Designing a minibinder for a cyclic nucleotide-binding domain

The target is a cyclic nucleotide-binding domain-containing protein from Desulfuromonadales. Its binding site lies mostly on helices, with a few loop residues alongside.

Target sequence: MNRLPADVCARMKNDLRFFRFLSEADTAILAPYFLCRQTSAGDVLWTEGDPATVAAFVMSGKIEEKKNTEFEGRQVVVGVYTQGSVIGEFSLIDGLPRAVTAVCLEDAQLLLLPKEKLDQLLVDHPEIGIKLLKGVLLTLSIRLRKSFDRLASIF

Starting binder, 66 residues: SDKITEEDAKIFREILKKLAKMIRKLGADAPELIEFLEEEIEEYKDYPKVVELIKELIQFIEEASQ

This is the structural model for those sequences.
């Protein structure tokens, strides 16, 4: 992942105001907690089983998540995520290893939230931290739906 | 008070941590997740902001399971 110029990073952080539950005032407070990164198509953000240290807010691009099957070398696509999505969010919550591999299908711009920064945010600004956690709940509907569909396909 | 406190946020985060583990490790379905959350409502009944947040989680799970 590559760093972005400071002025691009500032504009990208300001776009957090478009995430559900966040206001423009919230984004000014949140800005120091996020890191700006840019990736290229084909880049691997993380691999299944890796230690989980960050969640990624997709500001542009397209990210594919996929999981290994019981058959070595075979993977299934869990989902594809674009602008407005959060991925790796379980690492912010449970601290367990990455459940899936995340790969950029396109060049992407990401805001990264380190787990330690979320911990600090919940201490410093609990109401804003809860707004972020509520926004993460919206991504769970896609993941829960796909998990239920996968179970149905097995039976 | 009417404000979400640091203690409320810590409780809610621990509830989410347990929920995430149930989803990933146990293969829990929507009824099982909801039953867990209903038990947490009773445990934390003296924390009205936490109860409100748990009820939002239940509604989210119900919508996702339809």
């Amino acid at each position: 992942m590559n760093r972005l110029p400071a002025d691009v990073c500032a504009r990208m952080k300001n776009d957090l105001r478009f995430f559900r539950f966040l206001s423009e005032a919230d984004t000014a407070i949140l800005a120091p907690y996020f890191l700006c990164r840019q990736t290229s198509a084909g880049d691997v953000l993380w691999t299944e089983g890796d230690p989980a240290t960050v969640a990624a807010f997709v500001m542009s691009g397209k990210i594919e998540e996929k999981k290994n099957t019981e058959f070595e070398g075979r993977q299934v696509v869990v989902g594809v995520y674009t602008q407005g999505s959060v991925i790796g969010e379980f690492s912010l919550i449970d601290g367990l290893p990455r459940a899936v591999t995340a790969v950029c299908l396109e060049d992407a711009q990401l805001l990264l939230l380190p787990k330690e920064k979320l911990d600090q945010l919940l201490v410093d600004h609990p109401e804003i931290g809860i707004k972020l956690l509520k926004g993460v709940l919206l991504t769970l509907s896609i993941r829960l739906r796909k998990s239920f569909d996968r179970l149905a396909s097995i039976f | 008070s009417d404000k979400i406190t640091e203690e409320d946020a810590k409780i809610f985060r621990e509830i989410l941590k347990k929920l995430a583990k149930m989803i990933r490790k146990l293969g829990a379905d929507a009824p099982e997740l909801i039953e867990f959350l209903e038990e947490e409502i009773e445990e934390y009944k003296d924390y009205p902001k936490v109860v409100e947040l748990i009820k939002e989680l239940i509604q989210f799970i119900e919508e996702a399971s339809q």

Every structure and verdict on binding here comes from computation rather than experiment. Each mutant carries substitutions in the binder and is compared with the parent, the best design up to that point.

Q: In the binder's first helix, Arg13 touches target Leu118 and Leu122, bonds to Asp119 and the Leu92 backbone, and lies near Lys115. In its third, Leu57 touches target Leu137. What do R13Y and L57M do?

A: The pair is predicted to be highly advantageous, and this mutant becomes the parent. Tyr13 packs against target Ile93, Leu118, Leu122 and Leu133 and hydrogen-bonds to Lys115, while Met57 keeps the Leu137 contact. The ring probably suits this hydrophobic patch and removes a charge repulsion, though methionine may also contribute.

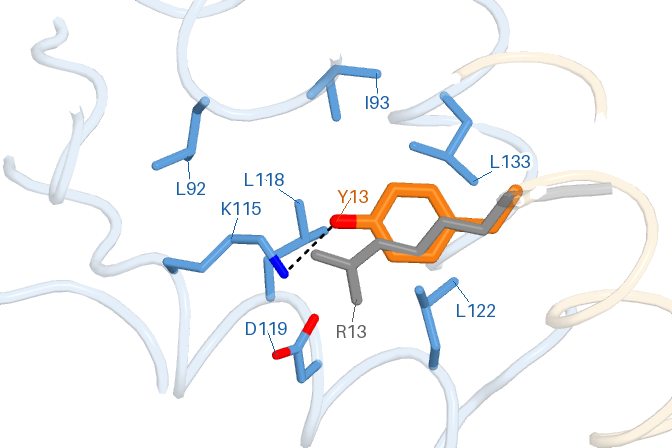
R13Y near target Ile93, Lys115 and Leu122, with the old side chain gray, the new one orange and target residues blue. Only one of the repeated predictions is pictured each time, with dashes for its possible hydrogen bonds; the text counts only contacts that most of the models share.

Q: Binder Arg24 forms a salt bridge with target Asp94, hydrogen-bonds to Ser91 and the Pro97 backbone, and touches Phe90 and Leu96. Binder Leu33, in the second helix, meets target Leu144. How do R24S and L33I fare?

A: The calculation disfavors them. Ile33 still meets Leu144, but Ser24 only grazes Asp94, so losing arginine's reach and charge is the likelier cause.

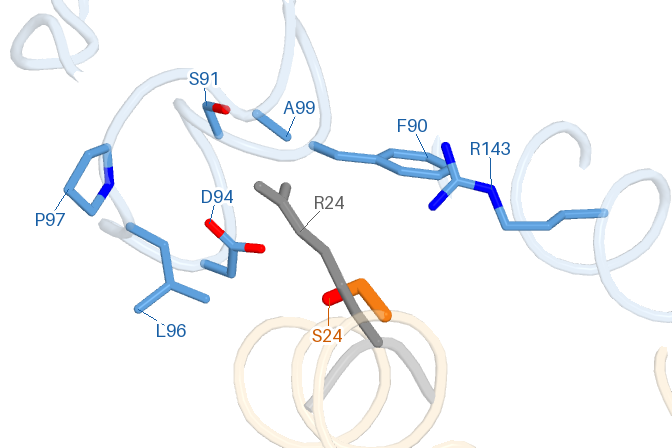
R24S beside target Phe90, Ser91 and Asp94.

Q: Binder Glu6 rests on target Val123, and binder Tyr13 occupies the patch around Leu122. What about E6D with Y13Q?

A: This mutant is predicted to be damaging. Asp6 hardly reaches the target. Gln13 hydrogen-bonds to target Asp119 but loses Ile93, Leu118 and Lys115, apparently a poor exchange.

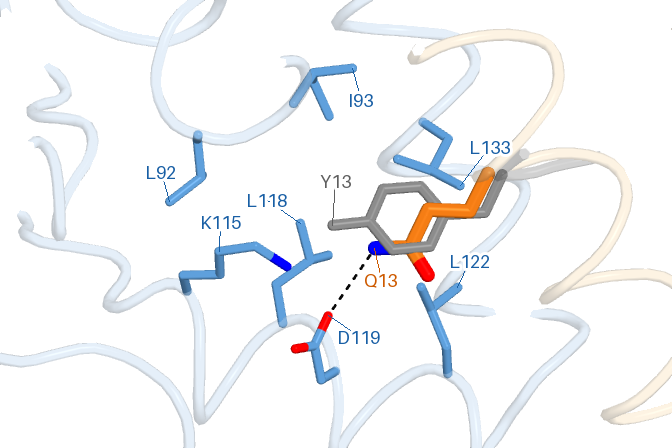
Y13Q among target Ile93, Asp119 and Leu122.

Q: In the first helix, binder Phe12 lies against target Ile130 and Leu133, while Ala20 brushes target Asp94 and Leu140. What follows from F12K and A20H?

A: The predicted damage is severe, and no reliable binding arrangement emerges. A charge against hydrophobic side chains is a plausible cause, but histidine's share is unknown.

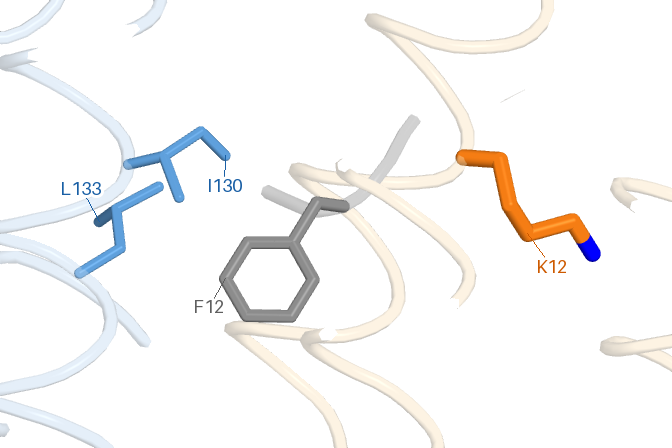
F12K laid onto the parent's pose, near target Ile130 and Leu133.

Q: Binder Tyr13 reaches target Ile93 and Leu118, and binder Lys21 touches Asp94. What happens with Y13L and K21E?

A: Both together are disfavored by the calculation. Leu13 keeps only target Leu122 and Leu133, and Glu21 makes no lasting contact. Leucine may underfill the patch, and glutamate may be repelled by Asp94.

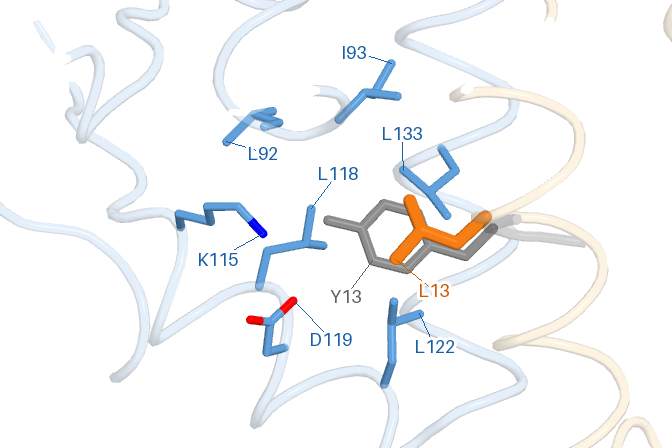
Y13L near target Ile93, Leu122 and Leu133.

Q: Binder Ala9, early in the first helix, sits against target Pro126 and Ile130. What is the effect of A9V?

A: It is predicted to be damaging. Val9 keeps those partners and adds target Leu122, so the contacts do not explain the result. A branched side chain may fit poorly in this stretch of helix.

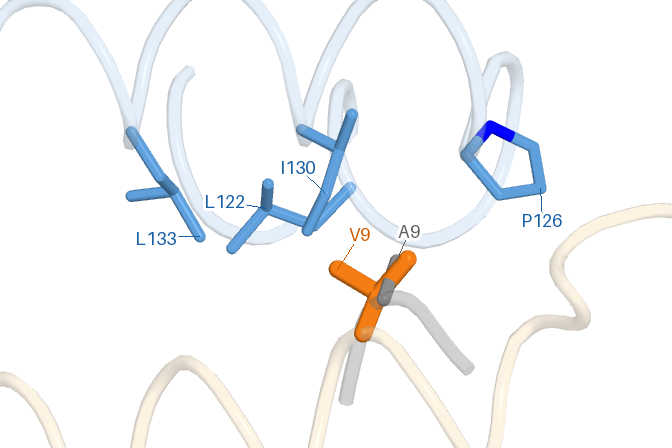
A9V beside target Leu122, Pro126 and Ile130.

Q: Binder Tyr13 covers the target's Leu122 patch, and binder Arg24 bonds to Ser91, Asp94 and Pro97. How do Y13V and R24K compare?

A: The calculation disfavors the mutant. Val13 scarcely meets the patch. Lys24 keeps the Asp94 salt bridge and Phe90 contact but loses the hydrogen bonds, suggesting that charge alone does not replace arginine. Either substitution could be responsible.

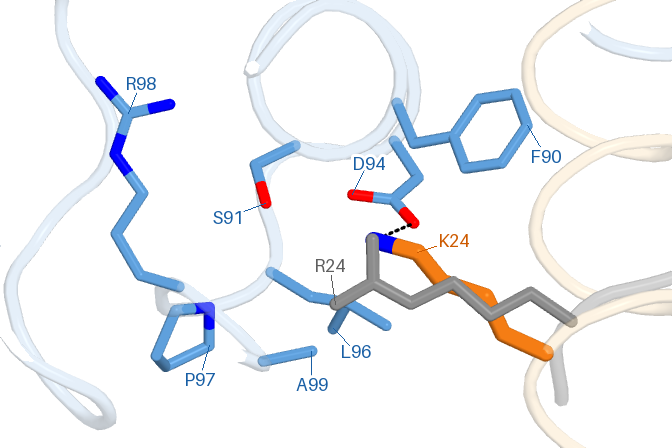
R24K near target Ser91, Asp94 and Pro97.

Q: Binder Tyr13 hydrogen-bonds to target Lys115 above its hydrophobic partners, and Ala64, late in the binder's third helix, touches target Ser141 and Leu144. What do Y13M and A64D bring?

A: The predicted effect is damaging. Met13 retains target Ile93, Leu122 and Leu133 but loses Leu118 and the hydrogen bond, and Asp64 loses Leu144. Reduced packing at either position could explain it.

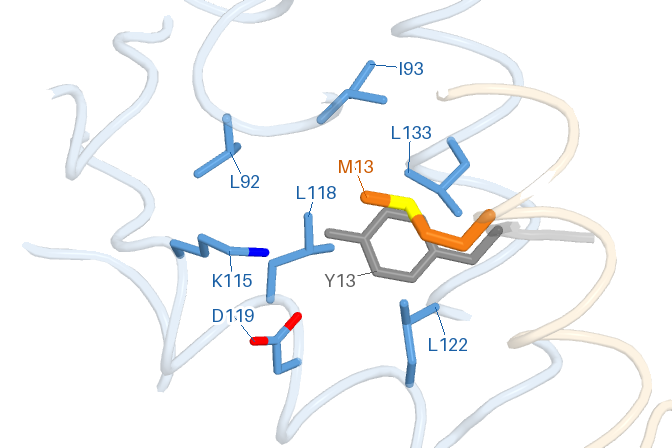
Y13M among target Ile93, Lys115 and Leu118.

Q: Gly27, in a binder loop, hydrogen-bonds through its backbone to target Arg150, and binder Ala64 meets Ser141 and Leu144. What about G27W with A64D?

A: This pair is strongly disfavored by the calculation, leaving the binder's placement uncertain. The previous mutant stays docked with Asp64, so suspicion falls on tryptophan, which may crowd a turn that needs glycine's flexibility.

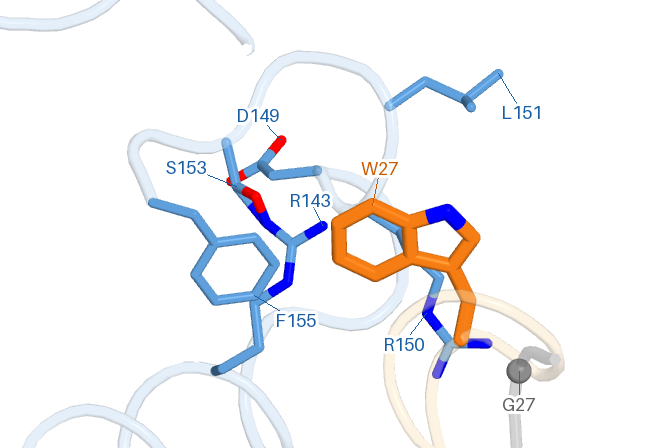
G27W laid onto the parent's pose, near target Asp149 and Arg150.

Q: On the third helix, binder Glu56 forms a salt bridge with target Lys134, and binder Ile61 touches Leu144. How do E56Y and I61H fare?

A: They are predicted to be very damaging, with no dependable model of the complex. Removing a charge partner and making a hydrophobic position polar could both matter.

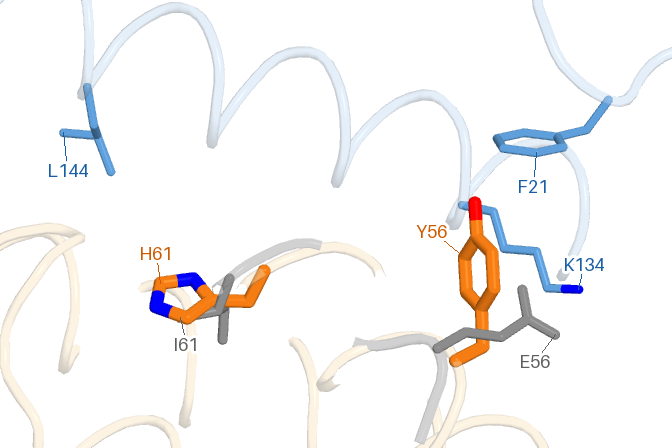
E56Y and I61H with target Phe21, Lys134 and Leu144.

Q: Binder Thr5, in the opening loop, grazes target Pro126, while binder Ile61 rests on Leu144. What results from T5I and I61T?

A: The calculation disfavors this combination. Ile5 comes no closer to packing, and Thr61 loses steady contact with the target. The lost hydrophobic contact may be the cost, although threonine could also help cap the first helix.

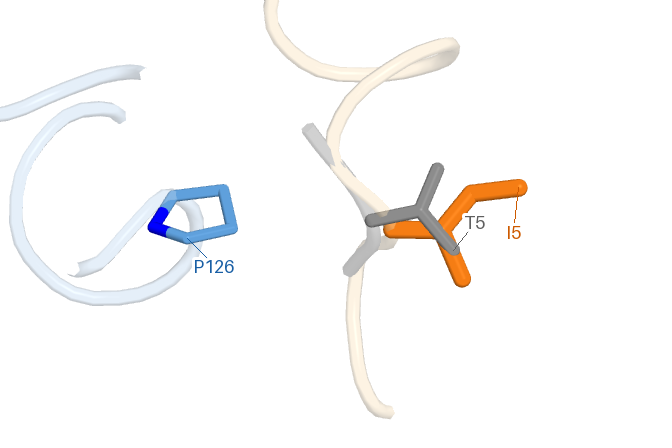
T5I beside target Pro126.

Q: Binder Ala9 faces target Pro126 and Ile130, and Ile23, late in the binder's first helix, touches target Leu140 and Leu144. What do A9E and I23V do?

A: Heavy damage is predicted, and the binder finds no convincing position. Glutamate probably forces bulk and charge into a close hydrophobic contact, though this mutant alone cannot separate the substitutions.

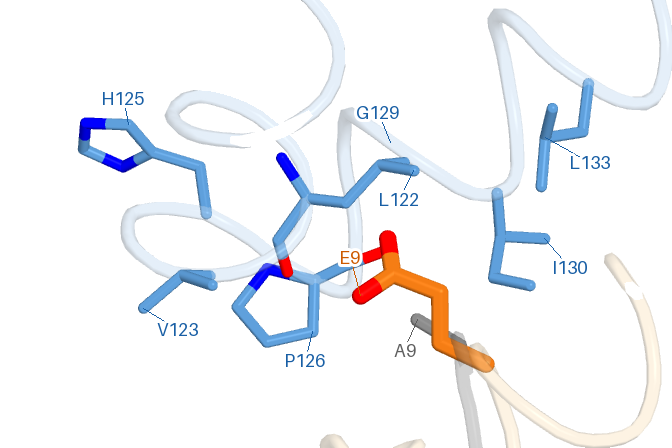
A9E near target Leu122, Pro126 and Ile130.

Q: Binder Phe60, on the third helix, packs against target Leu137. How does F60W compare?

A: It is disfavored by the calculation. Trp60 keeps Leu137 and also reaches target Phe21, Lys134 and Leu138. These contacts leave the outcome unexplained, and show that touching more of the target need not help.

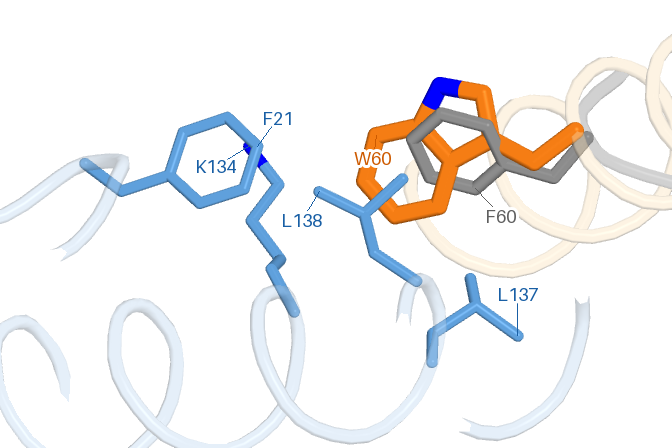
F60W among target Phe21, Lys134, Leu137 and Leu138.

Q: Binder Lys21 touches target Asp94, and Leu53, in the binder's third helix, touches target Ile130. What about K21A with L53Q?

A: The pair is predicted to be damaging. Ala21 loses its contact, while Gln53 keeps Ile130 and hydrogen-bonds to target Lys134. That bond apparently fails to repay the loss of a positive charge near Asp94 or of a hydrophobic side chain.

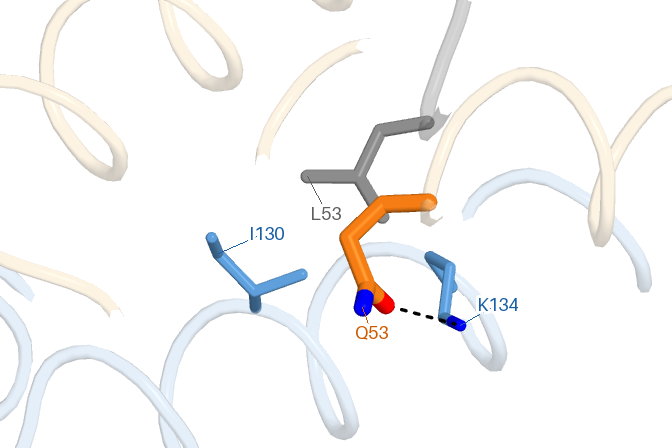
L53Q beside target Ile130 and Lys134.

Q: Binder Arg24 holds its polar network around target Asp94, and binder Ala64 meets Ser141 and Leu144. What follows from R24Y and A64D?

A: The calculation disfavors them. Tyr24 packs against target Phe90 and Arg143, and Asp64 gains a salt bridge with Arg145. Arginine's bonds disappear, however, and binder Tyr13 loses its Ile93 contact and Lys115 hydrogen bond. These losses probably outweigh the gains.

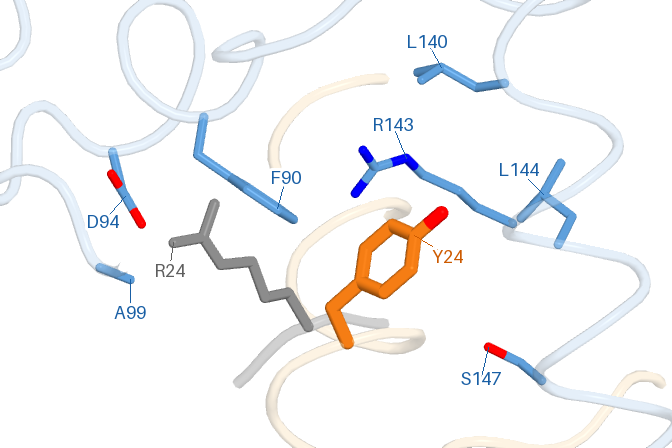
R24Y near target Phe90, Asp94 and Arg143.

Q: Binder Phe12 lies on target Ile130 and Leu133. What does F12Q do by itself?

A: It is predicted to be severely damaging, and no trustworthy complex forms. Even an uncharged polar replacement fails, which suggests that hydrophobic packing here anchors the binder and may also explain the F12K mutant.

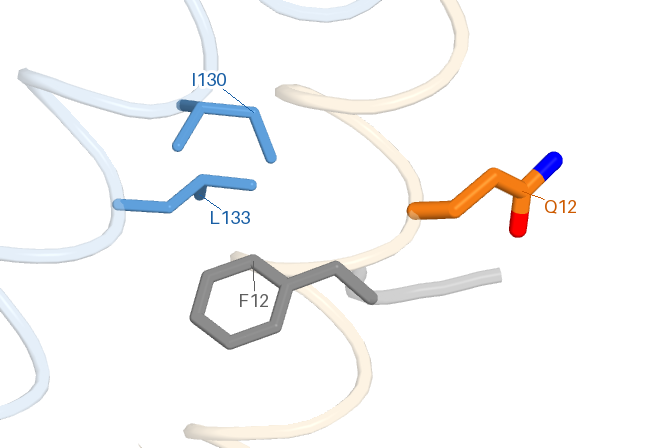
F12Q laid onto the parent's pose, near target Ile130 and Leu133.

Q: Binder Ala20 only brushes target Asp94 and Leu140. What is the effect of A20I?

A: The calculation favors it, and this mutant becomes the parent. Ile20 packs against target Phe90, Ile93, Asp94 and Leu140, seemingly filling a largely hydrophobic space that alanine leaves open. As the only substitution, it earns the credit.

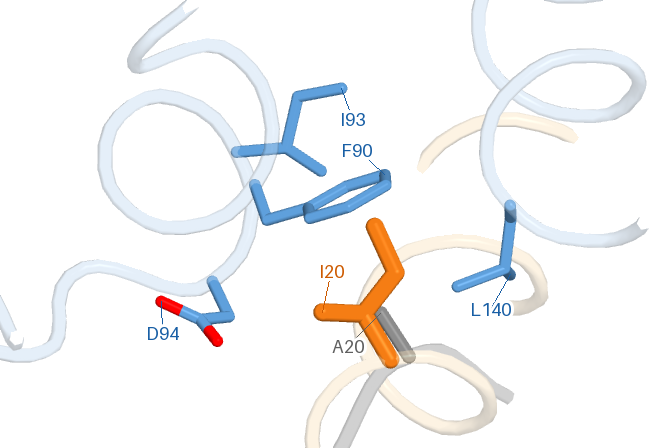
A20I among target Phe90, Ile93, Asp94 and Leu140.

Q: Binder Ile4, in the opening loop, touches target Pro126, Glu127 and Ile130, and binder Ile23 meets Leu140 and Leu144. How do I4P and I23V fare?

A: They are predicted to be highly advantageous, and both are kept. Pro4 retains Glu127 and Ile130, and Val23 keeps isoleucine's partners. Elsewhere, binder Tyr13 hydrogen-bonds to the target's Ile93 backbone, Leu16 reaches target Leu137, and Arg24 hydrogen-bonds to target Ser91. Proline may stiffen the loop or valine may let the helix settle, but neither is tested alone. Valine's presence here also points to Glu9 as the trouble in the A9E mutant.

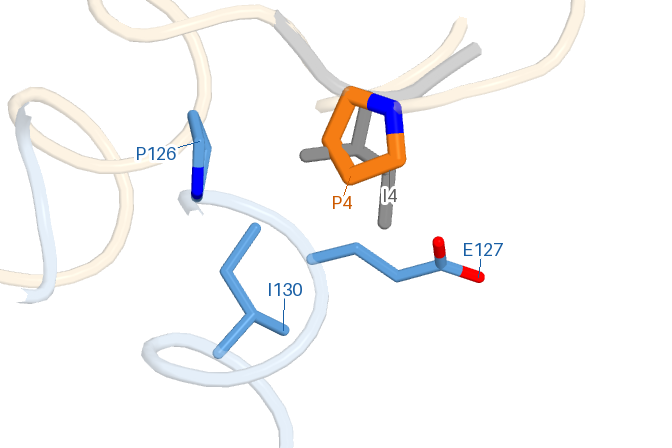
I4P beside target Pro126, Glu127 and Ile130.

The best design overall carries I4P, R13Y, A20I, I23V and L57M. Its interface is modelled with confidence, and the calculation favors it far above the start.

Final binder: SDKPTEEDAKIFYEILKKLIKMVRKLGADAPELIEFLEEEIEEYKDYPKVVELIKEMIQFIEEASQ

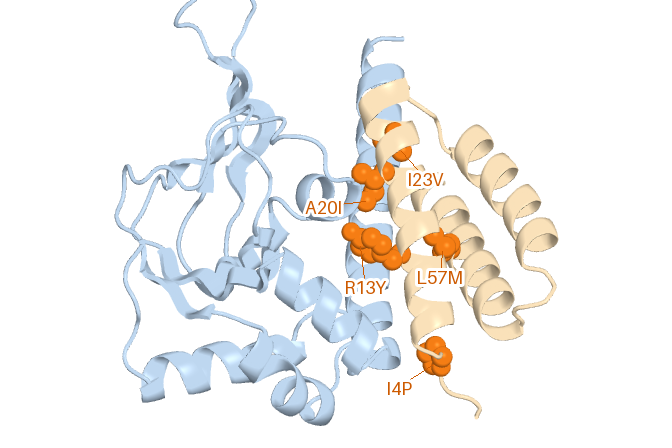
The whole final complex, with the target pale blue, the binder pale orange and side chains that differ from the start as orange spheres.

The predictions favor a binder whose first helix covers the target's hydrophobic surface. They prefer phenylalanine at binder position 12 against target Ile130 and Leu133, tyrosine at 13 against Ile93 and Leu122, and isoleucine at 20 against Phe90 and Ile93. Small alanine suits position 9, and proline at 4 works together with valine at 23. On the third helix, Leu53, Met57 and Phe60 extend the packing over target Ile130 and Leu137.

Among polar contacts, the predictions favor keeping binder Arg24 and Lys21 near target Asp94, and binder Glu56 opposite target Lys134, though these are only tested in paired substitutions. They argue against polar side chains at 12, added bulk or charge at 9, smaller residues at 13, tryptophan at 60 and probably at 27, and trading well-fitted packing for a new hydrogen bond.